# Mutating a minibinder against a Leviviricetes coat protein

An arginine on a loop of the target, a Leviviricetes coat protein, is a meeting point for this 94-residue minibinder: helices and a loop of the binder converge on it. All structures and binding effects here are model predictions, and experiments might show something different.

Target sequence: MLADPQSVTVNSIAISLPTTTRAVDRSVYTSSDGNSKLSLQHTYAKRIRRVVRWDFRKLAANQFDTTLNQYYSLATYLVFDLPVAGFTAAEVKLQSDGFLAYLAASSYAKITNLLGGET

Starting binder: SSAAVAQLEMILDMIKELFESGNGNTAFIYIFVYAAGPESEDDDDDDDDSSSDLALVDKIMDIMFEAGDAAVDGNKSEFDKLEAQAKKLMDKLQ

This is the structural model for those sequences.
């Protein structure tokens, strides 16, 4: 079980996320303004699924009518969709660690380049 | 948006490979990002309208997980049904 509250830092601002749901296989942590949410979910079926989800929403002016505000939402998922056997948790973590470190290197330059349309 | 649908279709194609390889032991690790379109602030229902877009994405993800289970079972009929359902919901996101 993760600590209460959780914290996610975006644009150098730490967002506090107190627990709003606790269940055996699901936890939700929501910011006090309701605009940010961190969710964890486990599903045990023919395969095992482990999901971390980060939700953000903002209120912004409509591009065609600046007196009208609209909500825009962005959801980010990290998904482990695993067979029930064949990979240990340690093996999976090592691959995930390498991938995430690659993406994070050089101040997330690869993410910047990808969002700019580079392949 | 069409970019988000393309990402979901790529994930579905990866899951379909479980059938085509004949090997249900493949692990998938992926990052998926969905940006929902604009919703009016003046909606009388304070129920989060962005949650209906994200509810579609969540449902599509659940159906794709069920399709992976069908692939492990070798159940092509169930997989084809779930694939069609996922694609129908993806059309609603476009």

That arginine is the target's R47. The binder's strand, residues 28 to 34, pairs with the target strand running from A75 to D81, and the following loop extends the pairing. The binder's second helix sets D58, D69 and D73 against the target's basic R53, R49 and K46, respectively.

## 1. G24S and I31M

Should I prioritize G24S with I31M when choosing which binders to make? There is no particular reason to; predicted binding stays about level with the starting design.

S24 keeps glycine's backbone hydrogen bond to target R47. I31 only grazes a largely hydrophobic target patch, whereas the longer methionine rests against its L78, with no evident benefit. Neither mutation is kept.

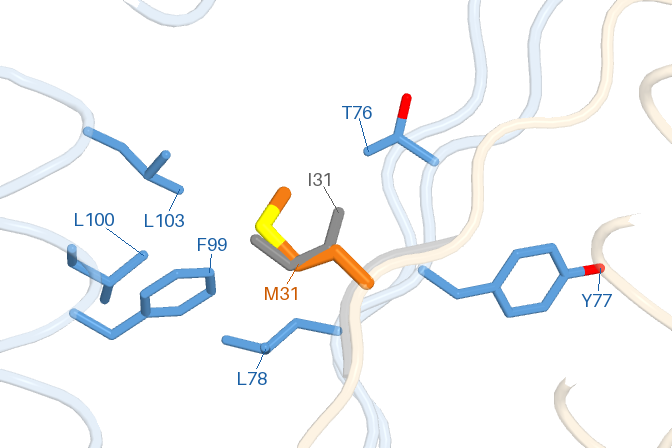
I31M near target T76, Y77, L78, F99, L100 and L103, with the old side chain gray, the new one orange and target residues blue. Throughout, dashed lines are the polar contacts of just the one model drawn; the text follows the consensus of the predictions, so the two can differ.

## 2. A27D and F32W

True or false: A27D with F32W would boost affinity for the target? False; predicted affinity goes down, and both are dropped.

A27 touches target F87, and aspartate also reaches L82 and P83. W32 retains phenylalanine's backbone pairing and contact with target Y77. Placing a charge among nonpolar side chains may be costly, although the bulkier tryptophan could also be responsible.

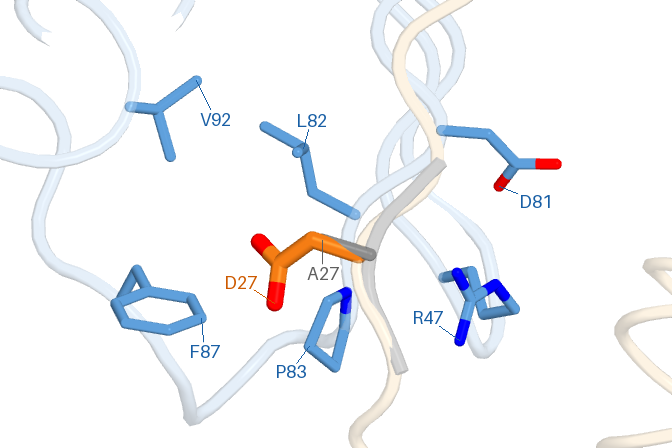
A27D among target R47, D81, L82, P83, F87 and V92.

## 3. L18S and A35S

Is the effect of L18S with A35S on affinity enhancing, neutral or detrimental? It is predicted to be neutral, so the starting design stays.

The small S18 loses leucine's contact with target R47, while binder F28 gains one with that arginine, perhaps compensating. Position 35 only skims target S73 and L74, with or without a hydroxyl.

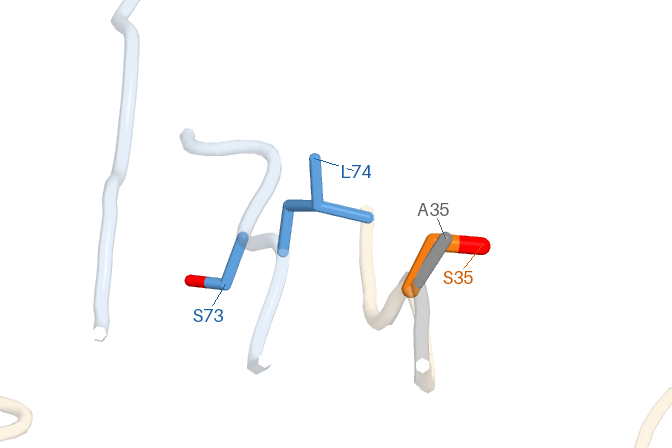
A35S beside target S73 and L74.

## 4. L18F and P38K

Relative to the best design so far, would L18F with P38K be expected to raise or lower binding? Lower it, most likely, so neither is kept.

F18 lies against target R47 as leucine does. K38 gives up proline's contacts with target Q70 and Y72 and gains a backbone hydrogen bond with Y71. Losing the ring's fit and stiffness may explain the decline, but the two mutations are not separated.

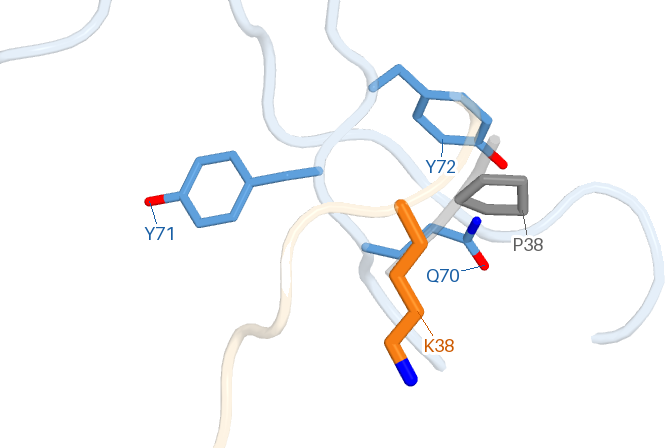
P38K beside target Q70, Y71 and Y72.

## 5. D48V and D69F

Would D48V with D69F hurt the binder's grip? No, modelled binding holds roughly steady, and the starting design remains.

F69 lies along target A45, K46 and R47, but loses aspartate's salt bridge to R49 and hydrogen bond to the R47 backbone. Binder D62 pairs with that R49 instead. Position 48, previously unengaged, now meets target N35, K37, D55, F56 and R57. These gains and losses may cancel.

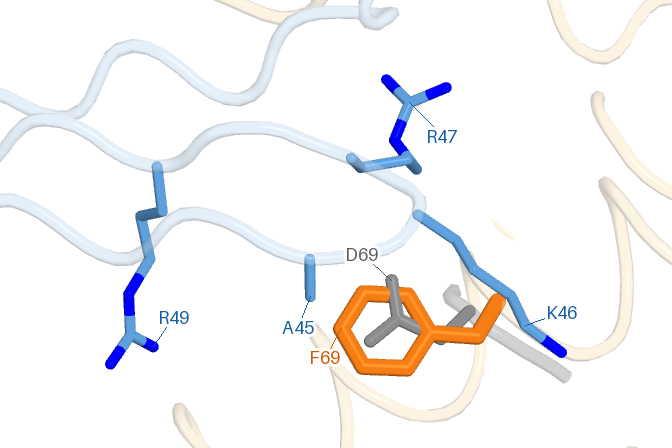
D69F beside target A45, K46, R47 and R49.

## 6. N25M and A27F

What would you expect if N25M and A27F were applied to the binder? Expect roughly unchanged binding; neither is carried forward.

Position 25 stays at the fringe of the target loop around P83. F27 keeps alanine's contact with target F87 and adds L82 and Q95. An aromatic ring plausibly suits this mostly nonpolar patch, yet the wider contact brings no apparent reward.

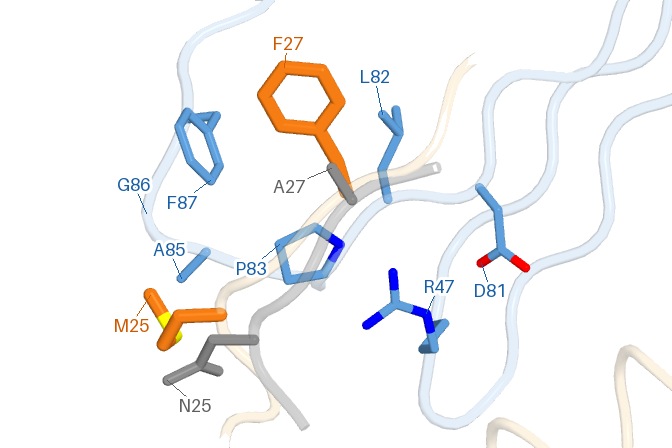
A27F and N25M near target L82, P83, A85, G86 and F87.

## 7. F65L and D69N

Should I prioritize a binder carrying F65L and D69N? No, set it aside; predicted binding falls.

L65 touches target T43 and R49 but loses phenylalanine's contacts with V51 and V79, along with the backbone hydrogen bond to R49. Uncharged N69 still bonds to the target's R47 backbone but cannot form the R49 salt bridge. Binder D62 takes up that bridge, apparently without making up for the losses. Either mutation could be responsible.

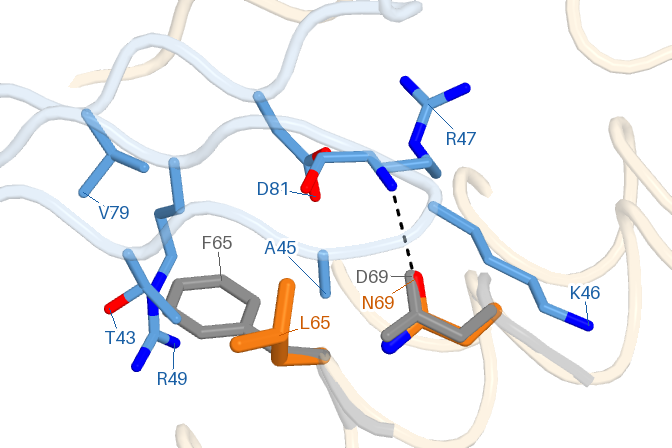
D69N and F65L near target T43, K46, R47, R49 and V79.

## 8. A36F and G37S

True or false: A36F with G37S would strengthen binding? False; computed affinity stays about level, and neither is kept.

F36 preserves the backbone pairing and contact with target S73 and spreads onto L74 and A75. S37, like glycine, merely brushes target Y71. Covering more surface here seems to add little.

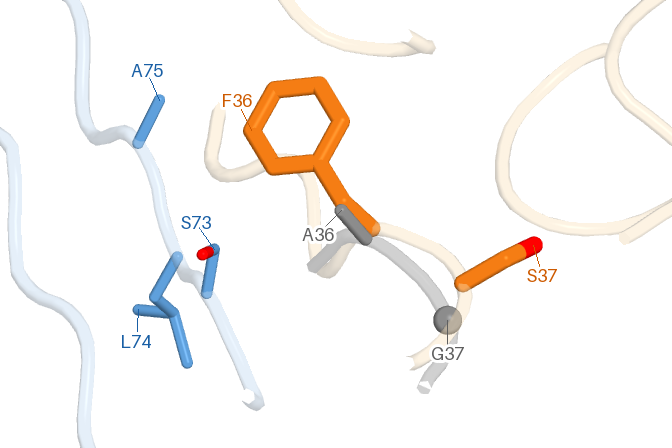
A36F and G37S beside target S73, L74 and A75.

## 9. D58E and D73A

How would you classify D58E with D73A: enhancing, neutral or detrimental? Neutral, by prediction, so the starting design is still the best design so far.

E58 keeps the salt bridge to target R53 but loses the hydrogen bond to Y77. A73 lets go of target K46 entirely. That salt bridge may be worth little, as is common where water competes for the charges.

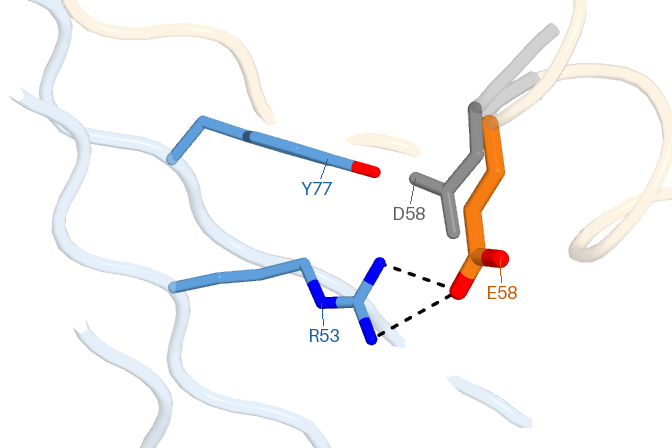
D58E beside target R53 and Y77.

## 10. A36P and M61F

Would A36P with M61F be expected to raise or lower binding relative to the best design so far? Raise it, most likely, and both mutations are carried forward.

M61 only grazes target V79, whereas F61 settles against Y77, an aromatic partner. P36 still touches target S73 but, lacking an amide hydrogen, loses the backbone bond to it. Aromatic packing, a stiffer loop or both may outweigh that loss.

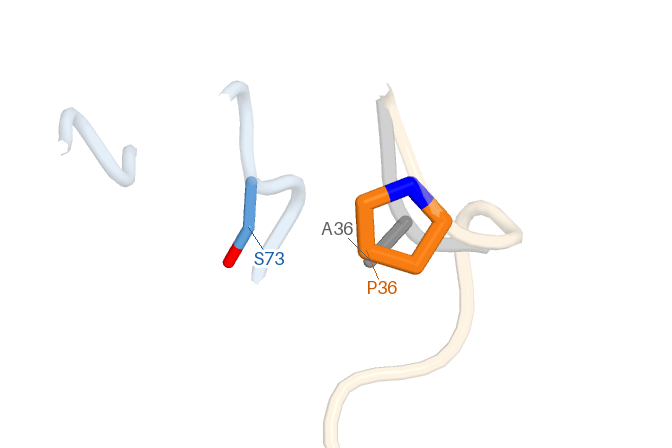
A36P beside target S73.

## 11. G37P

Would G37P hurt the binder's grip on the target? No, it is predicted to improve it, and it joins the best design so far.

Neither glycine nor proline holds a lasting contact with the target here, so contacts do not explain the gain. Sitting between binder P36 and P38, another proline may hold the loop near its bound shape, which the serine of trial 8 would do less well.

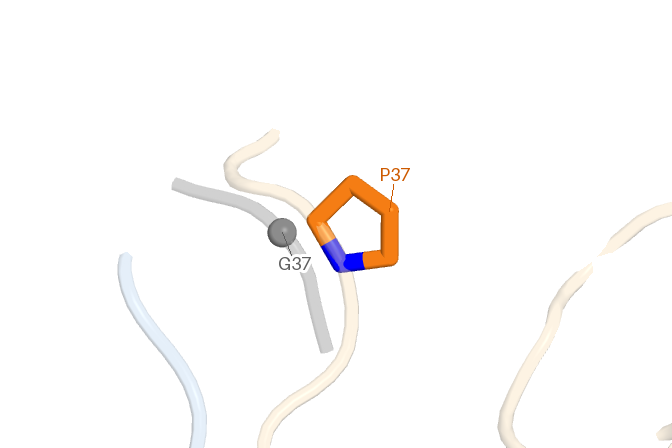
G37P, with no target residue close enough to be drawn.

## 12. D45P

What would you expect from applying D45P to the binder? Expect about the same binding, so the mutation is not kept.

This loop position stays clear of the target as either aspartate or proline. It lies beyond the stretch that pairs with the target, so stiffening it may matter little.

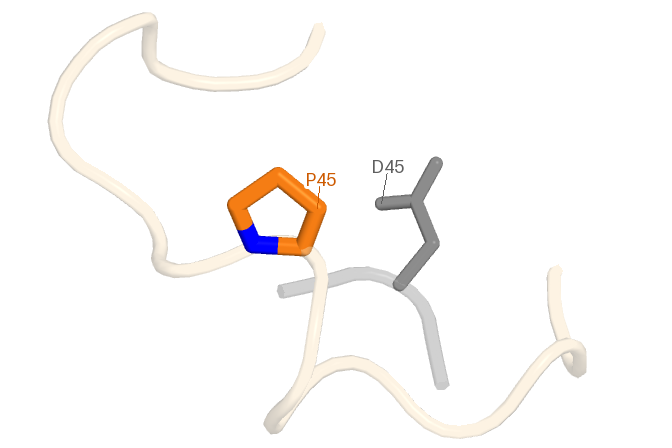
D45P, with the old binder overlaid on the new pose and no target residue near enough to draw.

## 13. G24Y and G68Y

Should I put G24Y with G68Y high on the list of binders to make? No, drop it; predicted binding falls sharply.

Y24 retains the backbone hydrogen bond to target R47. G68 only skims target R47 and R49, while Y68 presses against R47 and D81. Binder L18 loses its contact with target R47, and binder F65 with target V51. The large rings probably crowd this corner, though neither is tested alone.

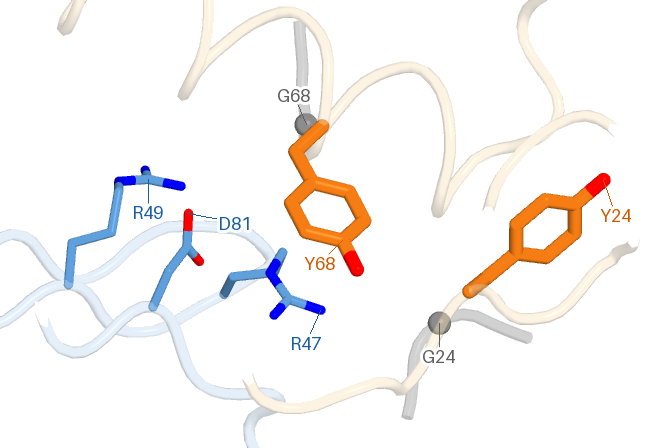
G68Y and G24Y around target R47, R49 and D81.

## 14. E17Q and D53R

True or false: E17Q with D53R would boost affinity? False; modelled affinity stays about level, and neither is retained.

These binder helix positions make no lasting target contact before or after mutation. Removing one negative charge and reversing another seems to matter little without a partner across the interface.

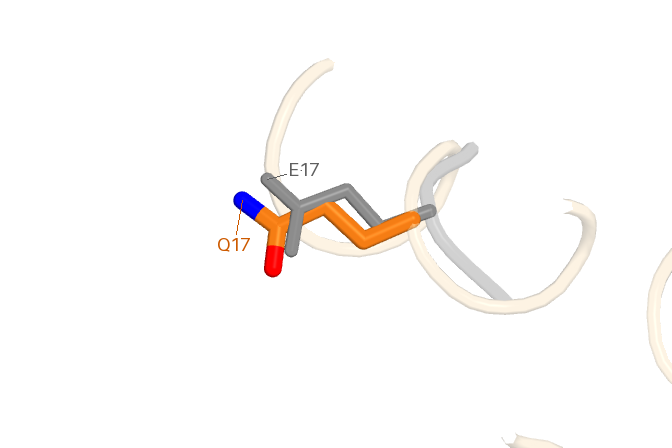
E17Q, with no target residue within drawing range.

## 15. E39Q and D69E

Is E39Q with D69E enhancing, neutral or detrimental? It is detrimental to predicted affinity, and both are discarded.

Q39 keeps the backbone pairing with target Y71. E69 still bonds to the backbone of target K46 and R47, but the R49 salt bridge passes to binder D62, and binder F65 leaves target V51 and V79. Glutamate's extra length may disturb the helix's fit despite the conserved charge, although Q39 could contribute.

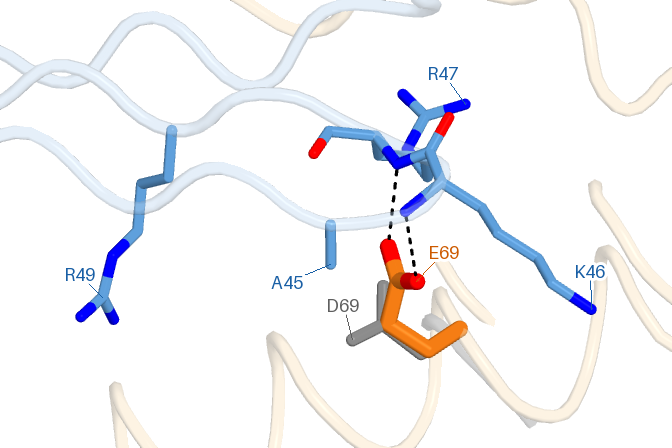
D69E beside target A45, K46, R47 and R49.

## 16. S77K

Relative to the best design so far, would S77K be expected to raise or lower binding? Neither; it would likely leave binding much the same, so serine stays.

Position 77, in the binder's third helix, does not engage the target as either residue. Binder D69 loses its hydrogen bond to the target's K46 backbone, at no evident cost.

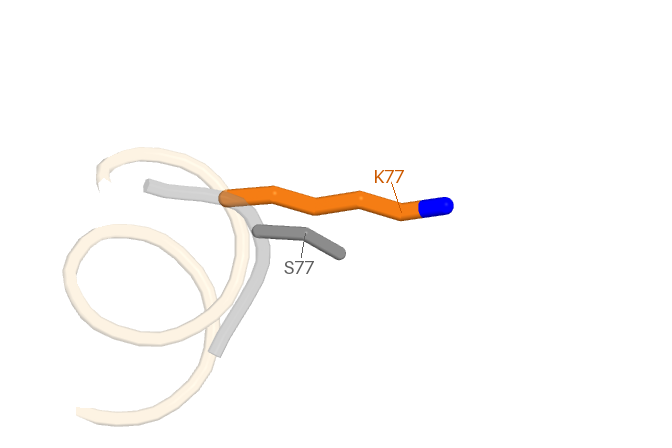
S77K, with no target residue close enough to appear.

## 17. L18M and G24P

Would L18M with G24P weaken the binder's hold? No, computed binding improves, and this becomes the best design so far.

M18 keeps leucine's contact with target R47, P24 keeps the backbone hydrogen bond to it, and binder F28 now leans on it too. Proline may steady the loop while flexible methionine adapts around the arginine, but the credit cannot be divided. The F28 contact also appears in trial 3 without a gain.

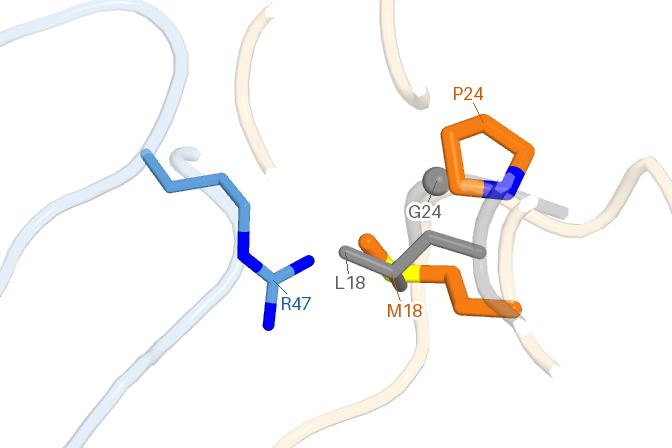
G24P and L18M beside target R47.

## 18. D45P

What would you expect if D45P were applied again, now alongside M18 and P24? Expect roughly unchanged binding; once more it is not kept.

This time proline touches target R57, where aspartate has no lasting contact. The new contact lies outside the main site and appears to add little.

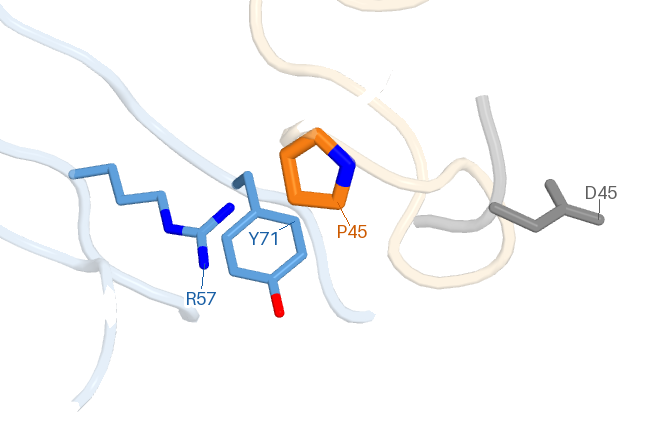
D45P near target R57 and Y71, with the old binder overlaid on the new pose.

## What this target wants from a binder

The overall best design comes from trial 17. It carries L18M, G24P, A36P, G37P and M61F, has a confidently modelled interface, and is predicted to bind far better than the starting design.

Final binder: SSAAVAQLEMILDMIKEMFESGNPNTAFIYIFVYAPPPESEDDDDDDDDSSSDLALVDKIFDIMFEAGDAAVDGNKSEFDKLEAQAKKLMDKLQ

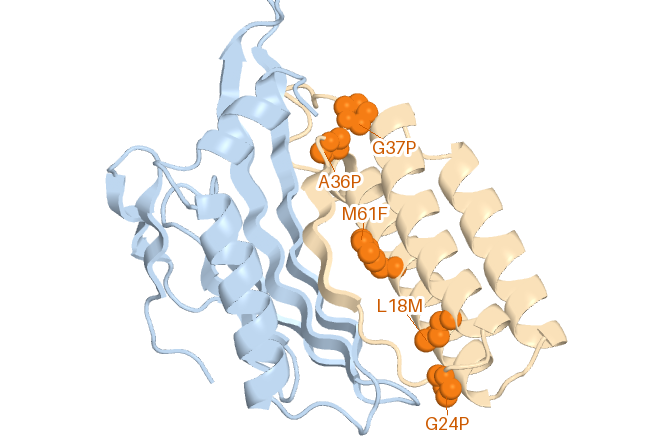
The whole final complex, with the target pale blue, the binder pale orange and side chains that differ from the start as orange spheres.

The predictions favor a binder whose F28, Y30, F32 and Y34 pair through their backbones with target D81, V79, Y77 and A75, while nonpolar binder I29 and V33 cover target F80, L74 and T76. They favor prolines at binder positions 36 to 38, with P37 the only gain traced to a single mutation.

On the second helix, the favored design has aromatic F61 against target Y77, and F65 against target R49, V51 and V79. An acid at binder position 58 meets target R53, and aspartate is the only residue tried at 69 that bridges to target R49. Around target R47, the preferred binder combination is M18 and P24, with glycine left at 68.

The predictions argue against bulky rings at 24 and 68 together, and, less certainly because each comes with a second mutation, against aspartate at 27, lysine at 38, leucine at 65, and asparagine or glutamate at 69. Extra peripheral contacts and distant charge changes bring little expected benefit.